The target is a DUF6578 domain-containing protein from Curtobacterium, possibly a single domain of it. Its site combines aromatic side chains with charged residues and several loops, and the binder is a helical minibinder of 63 residues.

Target: MAEADDLMKVWVPRWYLEDAGLEFAKGQNVSWLVLPANAEWYKDMLGADAPTWEIDSVASDSSKMVPISGAIGDIWAIAPKFSENPVRSAVDRWPSGASAQRLDDTSNIQNLDISIHVTGFVVEVEIDS

Starting binder: MTFDEIIKELEELAKKVKNKRLKKLLKKFIKKLKENKDDKEREKIIEQLAVVIPRVIPALKEQ

Computed backbone of the complex, before any changes:
Amino acid sequence: MAEADDLMKVWVPRWYLEDAGLEFAKGQNVSWLVLPANAEWYKDMLGADAPTWEIDSVASDSSKMVPISGAIGDIWAIAPKFSENPVRSAVDRWPSGASAQRLDDTSNIQNLDISIHVTGFVVEVEIDS
Amino acid sequence: MTFDEIIKELEELAKKVKNKRLKKLLKKFIKKLKENKDDKEREKIIEQLAVVIPRVIPALKEQ
Repeated sequence: MAEADDLMKVWVPRWYLEDAGLEFAKGQNVSWLVLPANAEWYKDMLGADAPTWEIDSVASDSSKMVPISGAIGDIWAIAPKFSENPVRSAVDRWPSGASAQRLDDTSNIQNLDISIHVTGFVVEVEIDS
Repeated sequence: MTFDEIIKELEELAKKVKNKRLKKLLKKFIKKLKENKDDKEREKIIEQLAVVIPRVIPALKEQ
């Protein structure tokens, strides 16, 4: 049967989308390399809606990479709410929640109410089998 | 915590990271912070950087 679940939630960072010129839309077929998401950061941001996969934006250790192929479902633009007191390090910002807005394709990010605060996307991929 | 302290911390992280793309990415953010003098714009840069740091810590552990 399928190599992965029927529906995968994949994190795509905004910096990567912009740096790589990555464009995608609901209904589009994609072929991506993904890694298991580092769970606590994402869970503190989104709870039960947290992505469990993330796109391989930095060519990490290939032993954990999983190729996926499928059609894009919903795309959620995510603006994290960060802790008010990052006492130890301002660069190690930890989310306590997020605002999310649904998006049909990446060309319309600027139209979102939360556009300037969007740091990434939760992308639903319906895996081919 | 001052922006100078943030930049120094990022420079130390960039020195330790062996992954070339991640190191280059950290250096890109450092450059943006040094070039931008507006506190609100610097804060937006730090917001974007916040999604990168969870990748840095595991990468350092694996080296």

The binder's third helix lies against target Trp11, Trp41 and Phe82, its second meets target Trp15 and Asp19, and its first rests on the loop around target Val91. All structures and binding changes here are computed predictions, not laboratory measurements. Each candidate is built on and compared with the reference, the best design so far. Residues belong to the binder unless marked as the target's.

## Candidate 1: L22W+L25F

In the second helix, Leu22 grazes target Val58 and Leu25 rests on target Trp15. The model says L22W+L25F weakens the interface. Both new rings pack against those same partners, so the contacts leave the decline unexplained.

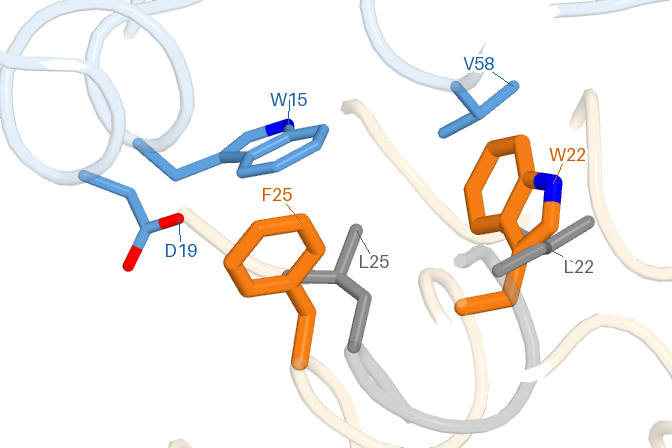
L22W+L25F with target Trp15, Asp19 and Val58, showing old side chains in gray, new ones in orange and target residues in blue. Throughout, dashed lines are the polar contacts of just the one model drawn; a bond that most other predictions lack is treated as absent in the text.

## Candidate 2: K28A+F29H

Lys28 forms a salt bridge with target Asp19, while Phe29 brushes target Trp15. In the K28A+F29H variant, the predicted interaction is weakened. His29 keeps the light contact, but Ala28 has no steady partner. Losing the charge pair is a plausible cause, though the more polar ring at 29 may contribute.

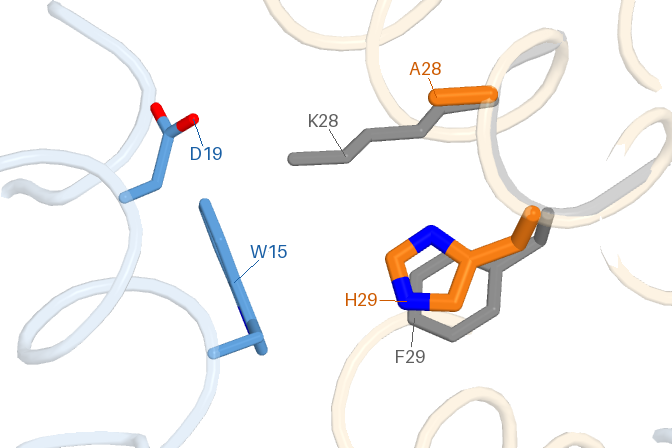
K28A+F29H with target Trp15 and Asp19.

## Candidate 3: K44P+V51Q

In the third helix, Lys44 just reaches target Ile116, and Val51 sits against target Trp11 and Trp41. The expected effect of K44P+V51Q on affinity is beneficial, and both substitutions enter the reference.

Pro44 remains a marginal contact. Gln51 keeps valine's packing and adds hydrogen bonds to target Trp41 and Tyr42, while Lys32 gains a salt bridge to target Glu18. Tryptophan and tyrosine carry polar groups, which an amide probably satisfies here, although neither substitution is tested alone.

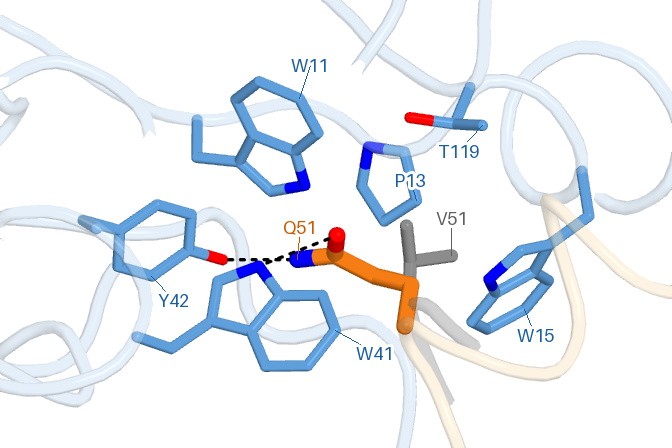
V51Q with target Trp11, Trp41 and Tyr42.

## Candidate 4: A50G

Ala50 nestles against target Phe82 and Arg93. In the model, the A50G variant looks like a worse binder than the reference. Gly50 only skims target Trp41 and Arg93. Removing the methyl group likely leaves a gap, and glycine also tends to destabilize helices.

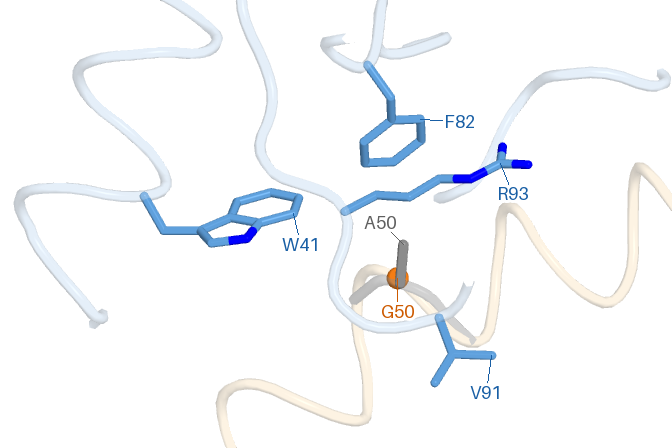
A50G with target Trp41, Phe82 and Arg93.

## Candidate 5: A50W

The same alanine, beside target Phe82 and Arg93, now becomes tryptophan. Weaker binding is computed for A50W. Trp50 keeps both partners, but Glu47 stops packing against target His117 and Gln51 loses its hydrogen bond to target Tyr42. The large ring seems to disturb its neighbors' fit.

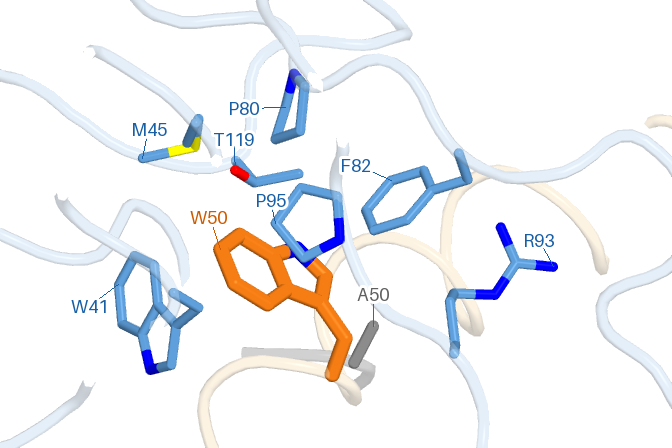
A50W with target Trp41, Phe82 and Arg93.

## Candidate 6: L10F+Q51I

Leu10, in the first helix, touches target Val91, and Gln51 hydrogen-bonds to target Trp41 and Tyr42. According to the model, L10F+Q51I weakens the interface. Phe10 additionally reaches target Ala90, and Ile51 packs against target Trp11, Trp15, Trp41 and Thr119, but its side chain cannot hydrogen-bond. Broader hydrophobic contact apparently fails to replace the amide, though Phe10 may share the cost.

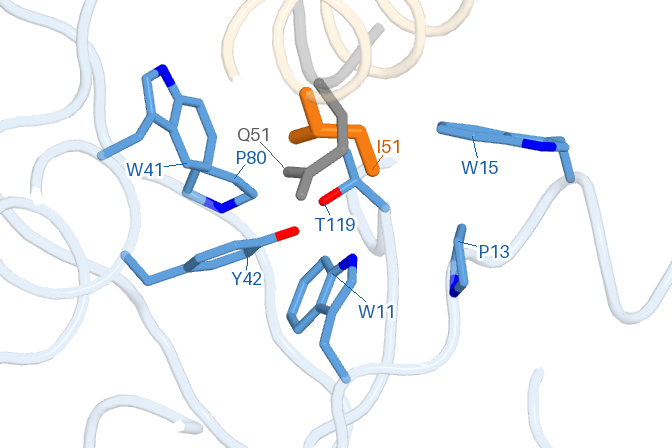
Q51I with target Trp11, Trp15, Trp41 and Tyr42.

## Candidate 7: Q48W

Gln48, on the third helix, lies against target Arg14 and Thr119. In the Q48W variant, the modelled interaction is greatly weakened. Trp48 retains both contacts, and Gln51 trades its bond to target Tyr42 for one to target Trp11. The salt bridge to target Glu18 and the packing against target His117 disappear, suggesting that the bulk unsettles the surrounding interface.

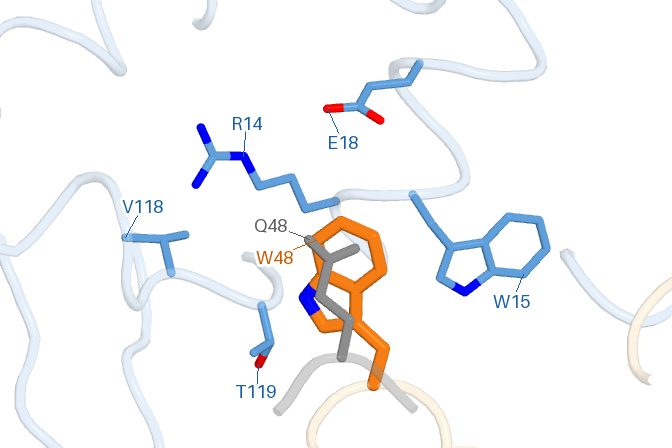
Q48W with target Arg14, Glu18 and Thr119.

## Candidate 8: Q48R

Arginine next replaces Gln48 beside target Arg14 and Thr119. The predicted effect of Q48R on affinity is detrimental. Arg48 pairs with target Glu18, but Lys32 loses that same partner. One salt bridge thus merely replaces another, while the added positive charge probably repels nearby target Arg14.

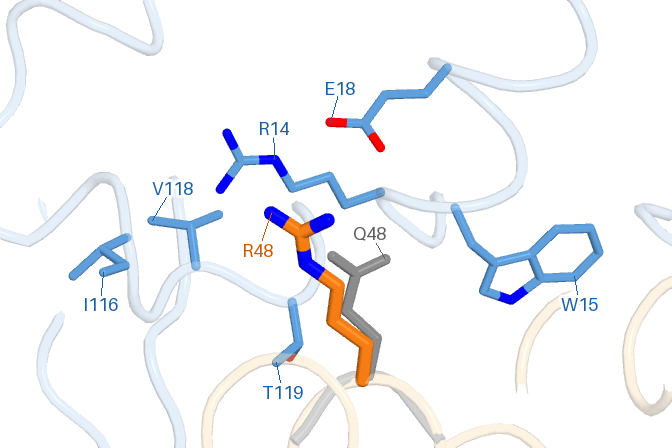
Q48R with target Arg14, Glu18 and Thr119.

## Candidate 9: I46V+A50I

Ile46 and Ala50 both contact target Arg93, and the alanine also meets target Phe82. The I46V+A50I variant is predicted to be a worse binder than the reference. Val46 scarcely reaches the arginine, while Ile50 adds contact with target Trp41. As with A50W, the packing against target His117 and the bond to target Tyr42 vanish. This points to crowding at 50, though shortening residue 46 may also matter.

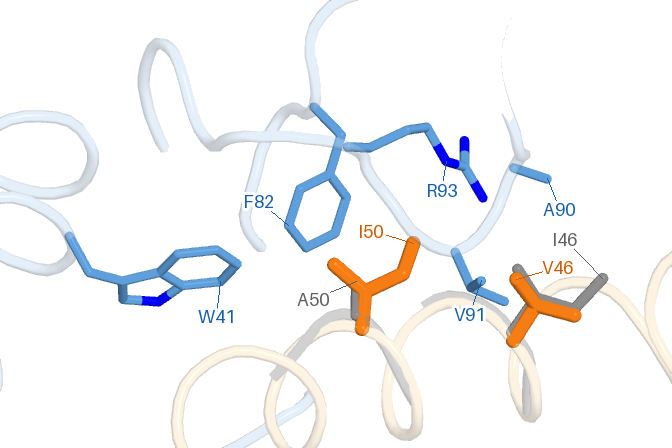
I46V+A50I with target Trp41, Phe82 and Arg93.

## Candidate 10: P54H

Pro54, farther along the third helix, leans on target Trp41. Tighter binding is computed for P54H, which joins the reference.

His54 keeps that contact, reaches target Trp94, and hydrogen-bonds to target Asp92 and the backbone of target Arg93. Gln51 also gains a bond to target Trp11. Histidine likely suits this spot because its ring can pack among aromatics while its nitrogens engage the polar loop.

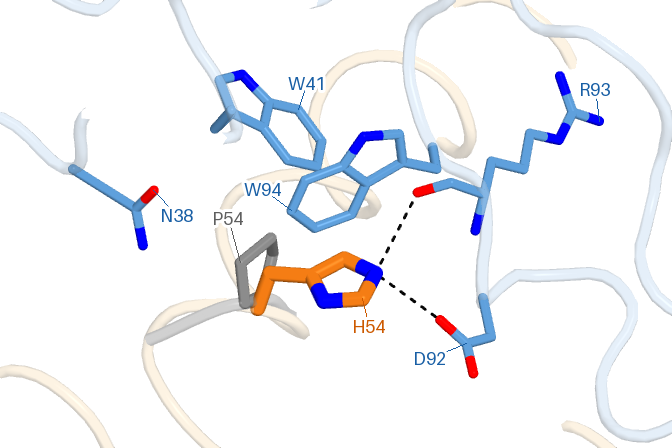
P54H with target Trp41, Asp92, Arg93 and Trp94.

## Candidate 11: E47T

Glu47 lies against target Phe82 and His117, hydrogen-bonding to the latter. The model says E47T weakens the interface severely. Thr47 keeps only the phenylalanine contact, and the links to target Glu18 and Arg14 also go. Threonine is probably too short to reach the histidine, which appears to be an important anchor.

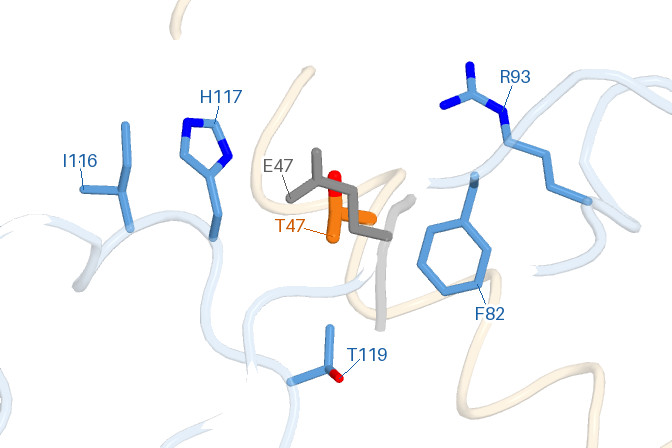
E47T with target Phe82 and His117.

## Candidate 12: K32H+E47W

Lys32 pairs with target Glu18, and Glu47 bonds to target His117. In the K32H+E47W variant, the predicted interaction is much weaker. Both links are lost and the binder shifts, with Trp47 settling among target Trp11, Tyr42, Met45, Pro80, Phe82 and Pro95. Burying the ring seems a poor exchange for the polar contacts, although the two substitutions' effects cannot be separated.

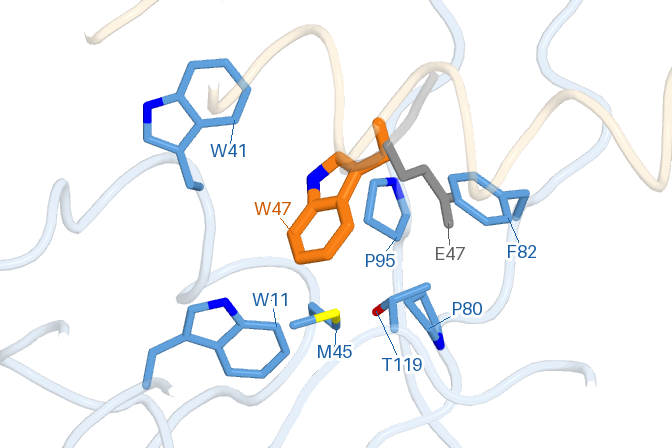
E47W with target Trp11, Met45, Pro80, Phe82 and Pro95, the old binder overlaid on the new pose.

## Candidate 13: K28R+E47D

These substitutions preserve charge at Lys28, which pairs with target Asp19, and at Glu47, which bonds to target His117. The expected effect of K28R+E47D on affinity is detrimental. Arg28 keeps its salt bridge, whereas Asp47 leaves the histidine and pairs with target Arg93. Every replacement at 47 has lost the histidine, suggesting that glutamate's length matters and charge alone is insufficient.

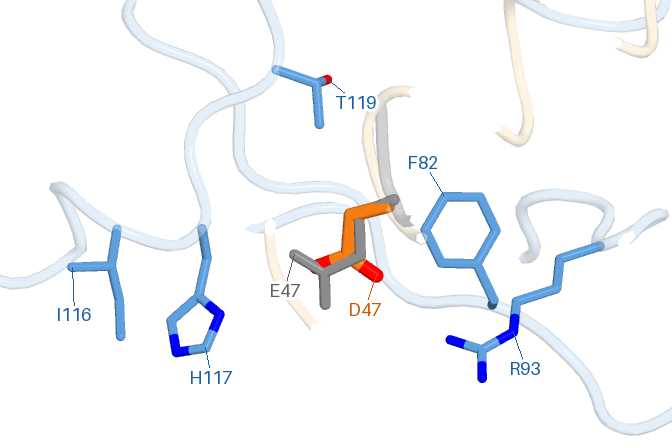
E47D with target Phe82, Arg93 and His117.

## Candidate 14: V52Y

Val52 makes only glancing contact with target Trp15. In the model, the V52Y variant looks like a far worse binder than the reference. Tyr52 hydrogen-bonds to that tryptophan and packs against it and target Val58. However, the salt bridge to target Glu18 and the packing against target Arg14 and His117 are lost, perhaps because making room for the ring strains the fit elsewhere.

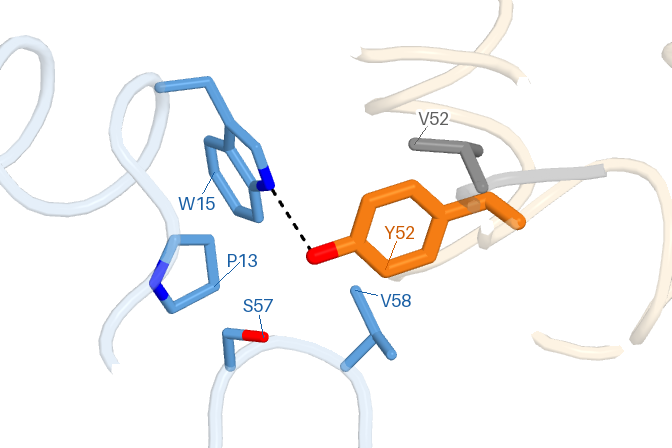
V52Y with target Trp15 and Val58.

## Candidate 15: I46F+R55K

Ile46 touches target Val91 and Arg93, while Arg55 pairs with target Glu54 and hydrogen-bonds to target Ser57. Tighter binding is computed for I46F+R55K, and both are carried forward.

Phe46 keeps only the valine contact. Lys55 gives up the serine bond but forms salt bridges with both target Glu54 and Asp56. Elsewhere, Leu10 packs against target Val91 and Asn19 bonds to the backbone of target Val58. Engaging both acids may explain the gain, though either substitution could be responsible.

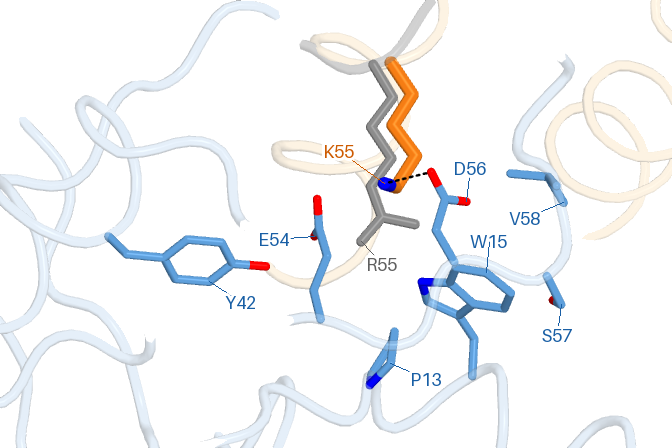
R55K with target Glu54, Asp56 and Ser57.

## Candidate 16: Q48E

Gln48 now contacts target Arg14 and Thr119 and hydrogen-bonds to the backbone of target Trp15. The model says Q48E leaves the interface about as strong as before, and the reference keeps glutamine. Glu48 loses the arginine contact but retains the others. Its similar size probably explains why it is tolerated where tryptophan and arginine are not.

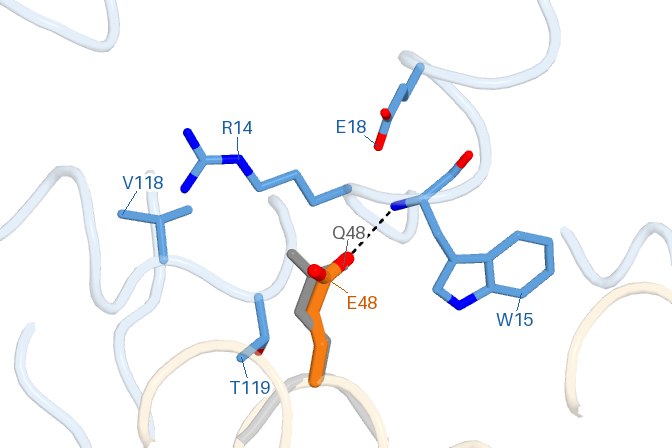
Q48E with target Arg14, Trp15 and Thr119.

## The resulting design

The best design is candidate 15, carrying K44P+I46F+V51Q+P54H+R55K. It is predicted to bind far better than the start, with a confidently modelled interface.

Final binder: MTFDEIIKELEELAKKVKNKRLKKLLKKFIKKLKENKDDKEREPIFEQLAQVIHKVIPALKEQ

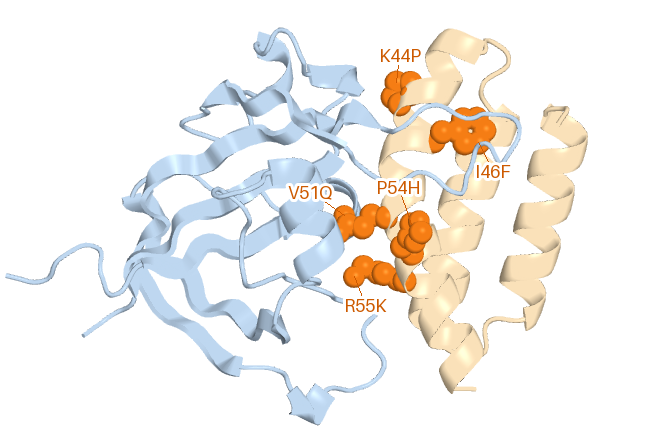
The final complex, with the target in pale blue, the binder in pale orange and side chains that differ from the start as orange spheres.

The predictions favor a third helix that combines packing with well-placed polar groups. They prefer glutamate at 47 to reach target His117, glutamine at 51 to hydrogen-bond among the target's aromatics, and histidine at 54 to engage target Trp41 and the loop from Asp92 to Trp94. Position 50 is best served by alanine, and 48 by glutamine or glutamate. Lys55, facing the target's acidic loop, is favored together with Phe46, as Pro44 is together with Gln51. On the second helix, positive charges at 28 and 32 appear worth keeping opposite target Asp19 and Glu18.

The predictions disfavor shortening residue 47, glycine at 50, a positive charge beside target Arg14, and large rings at 47, 48, 50 or 52, or at 22 and 25 together. On this target, extra local contact often comes at the expense of interactions elsewhere.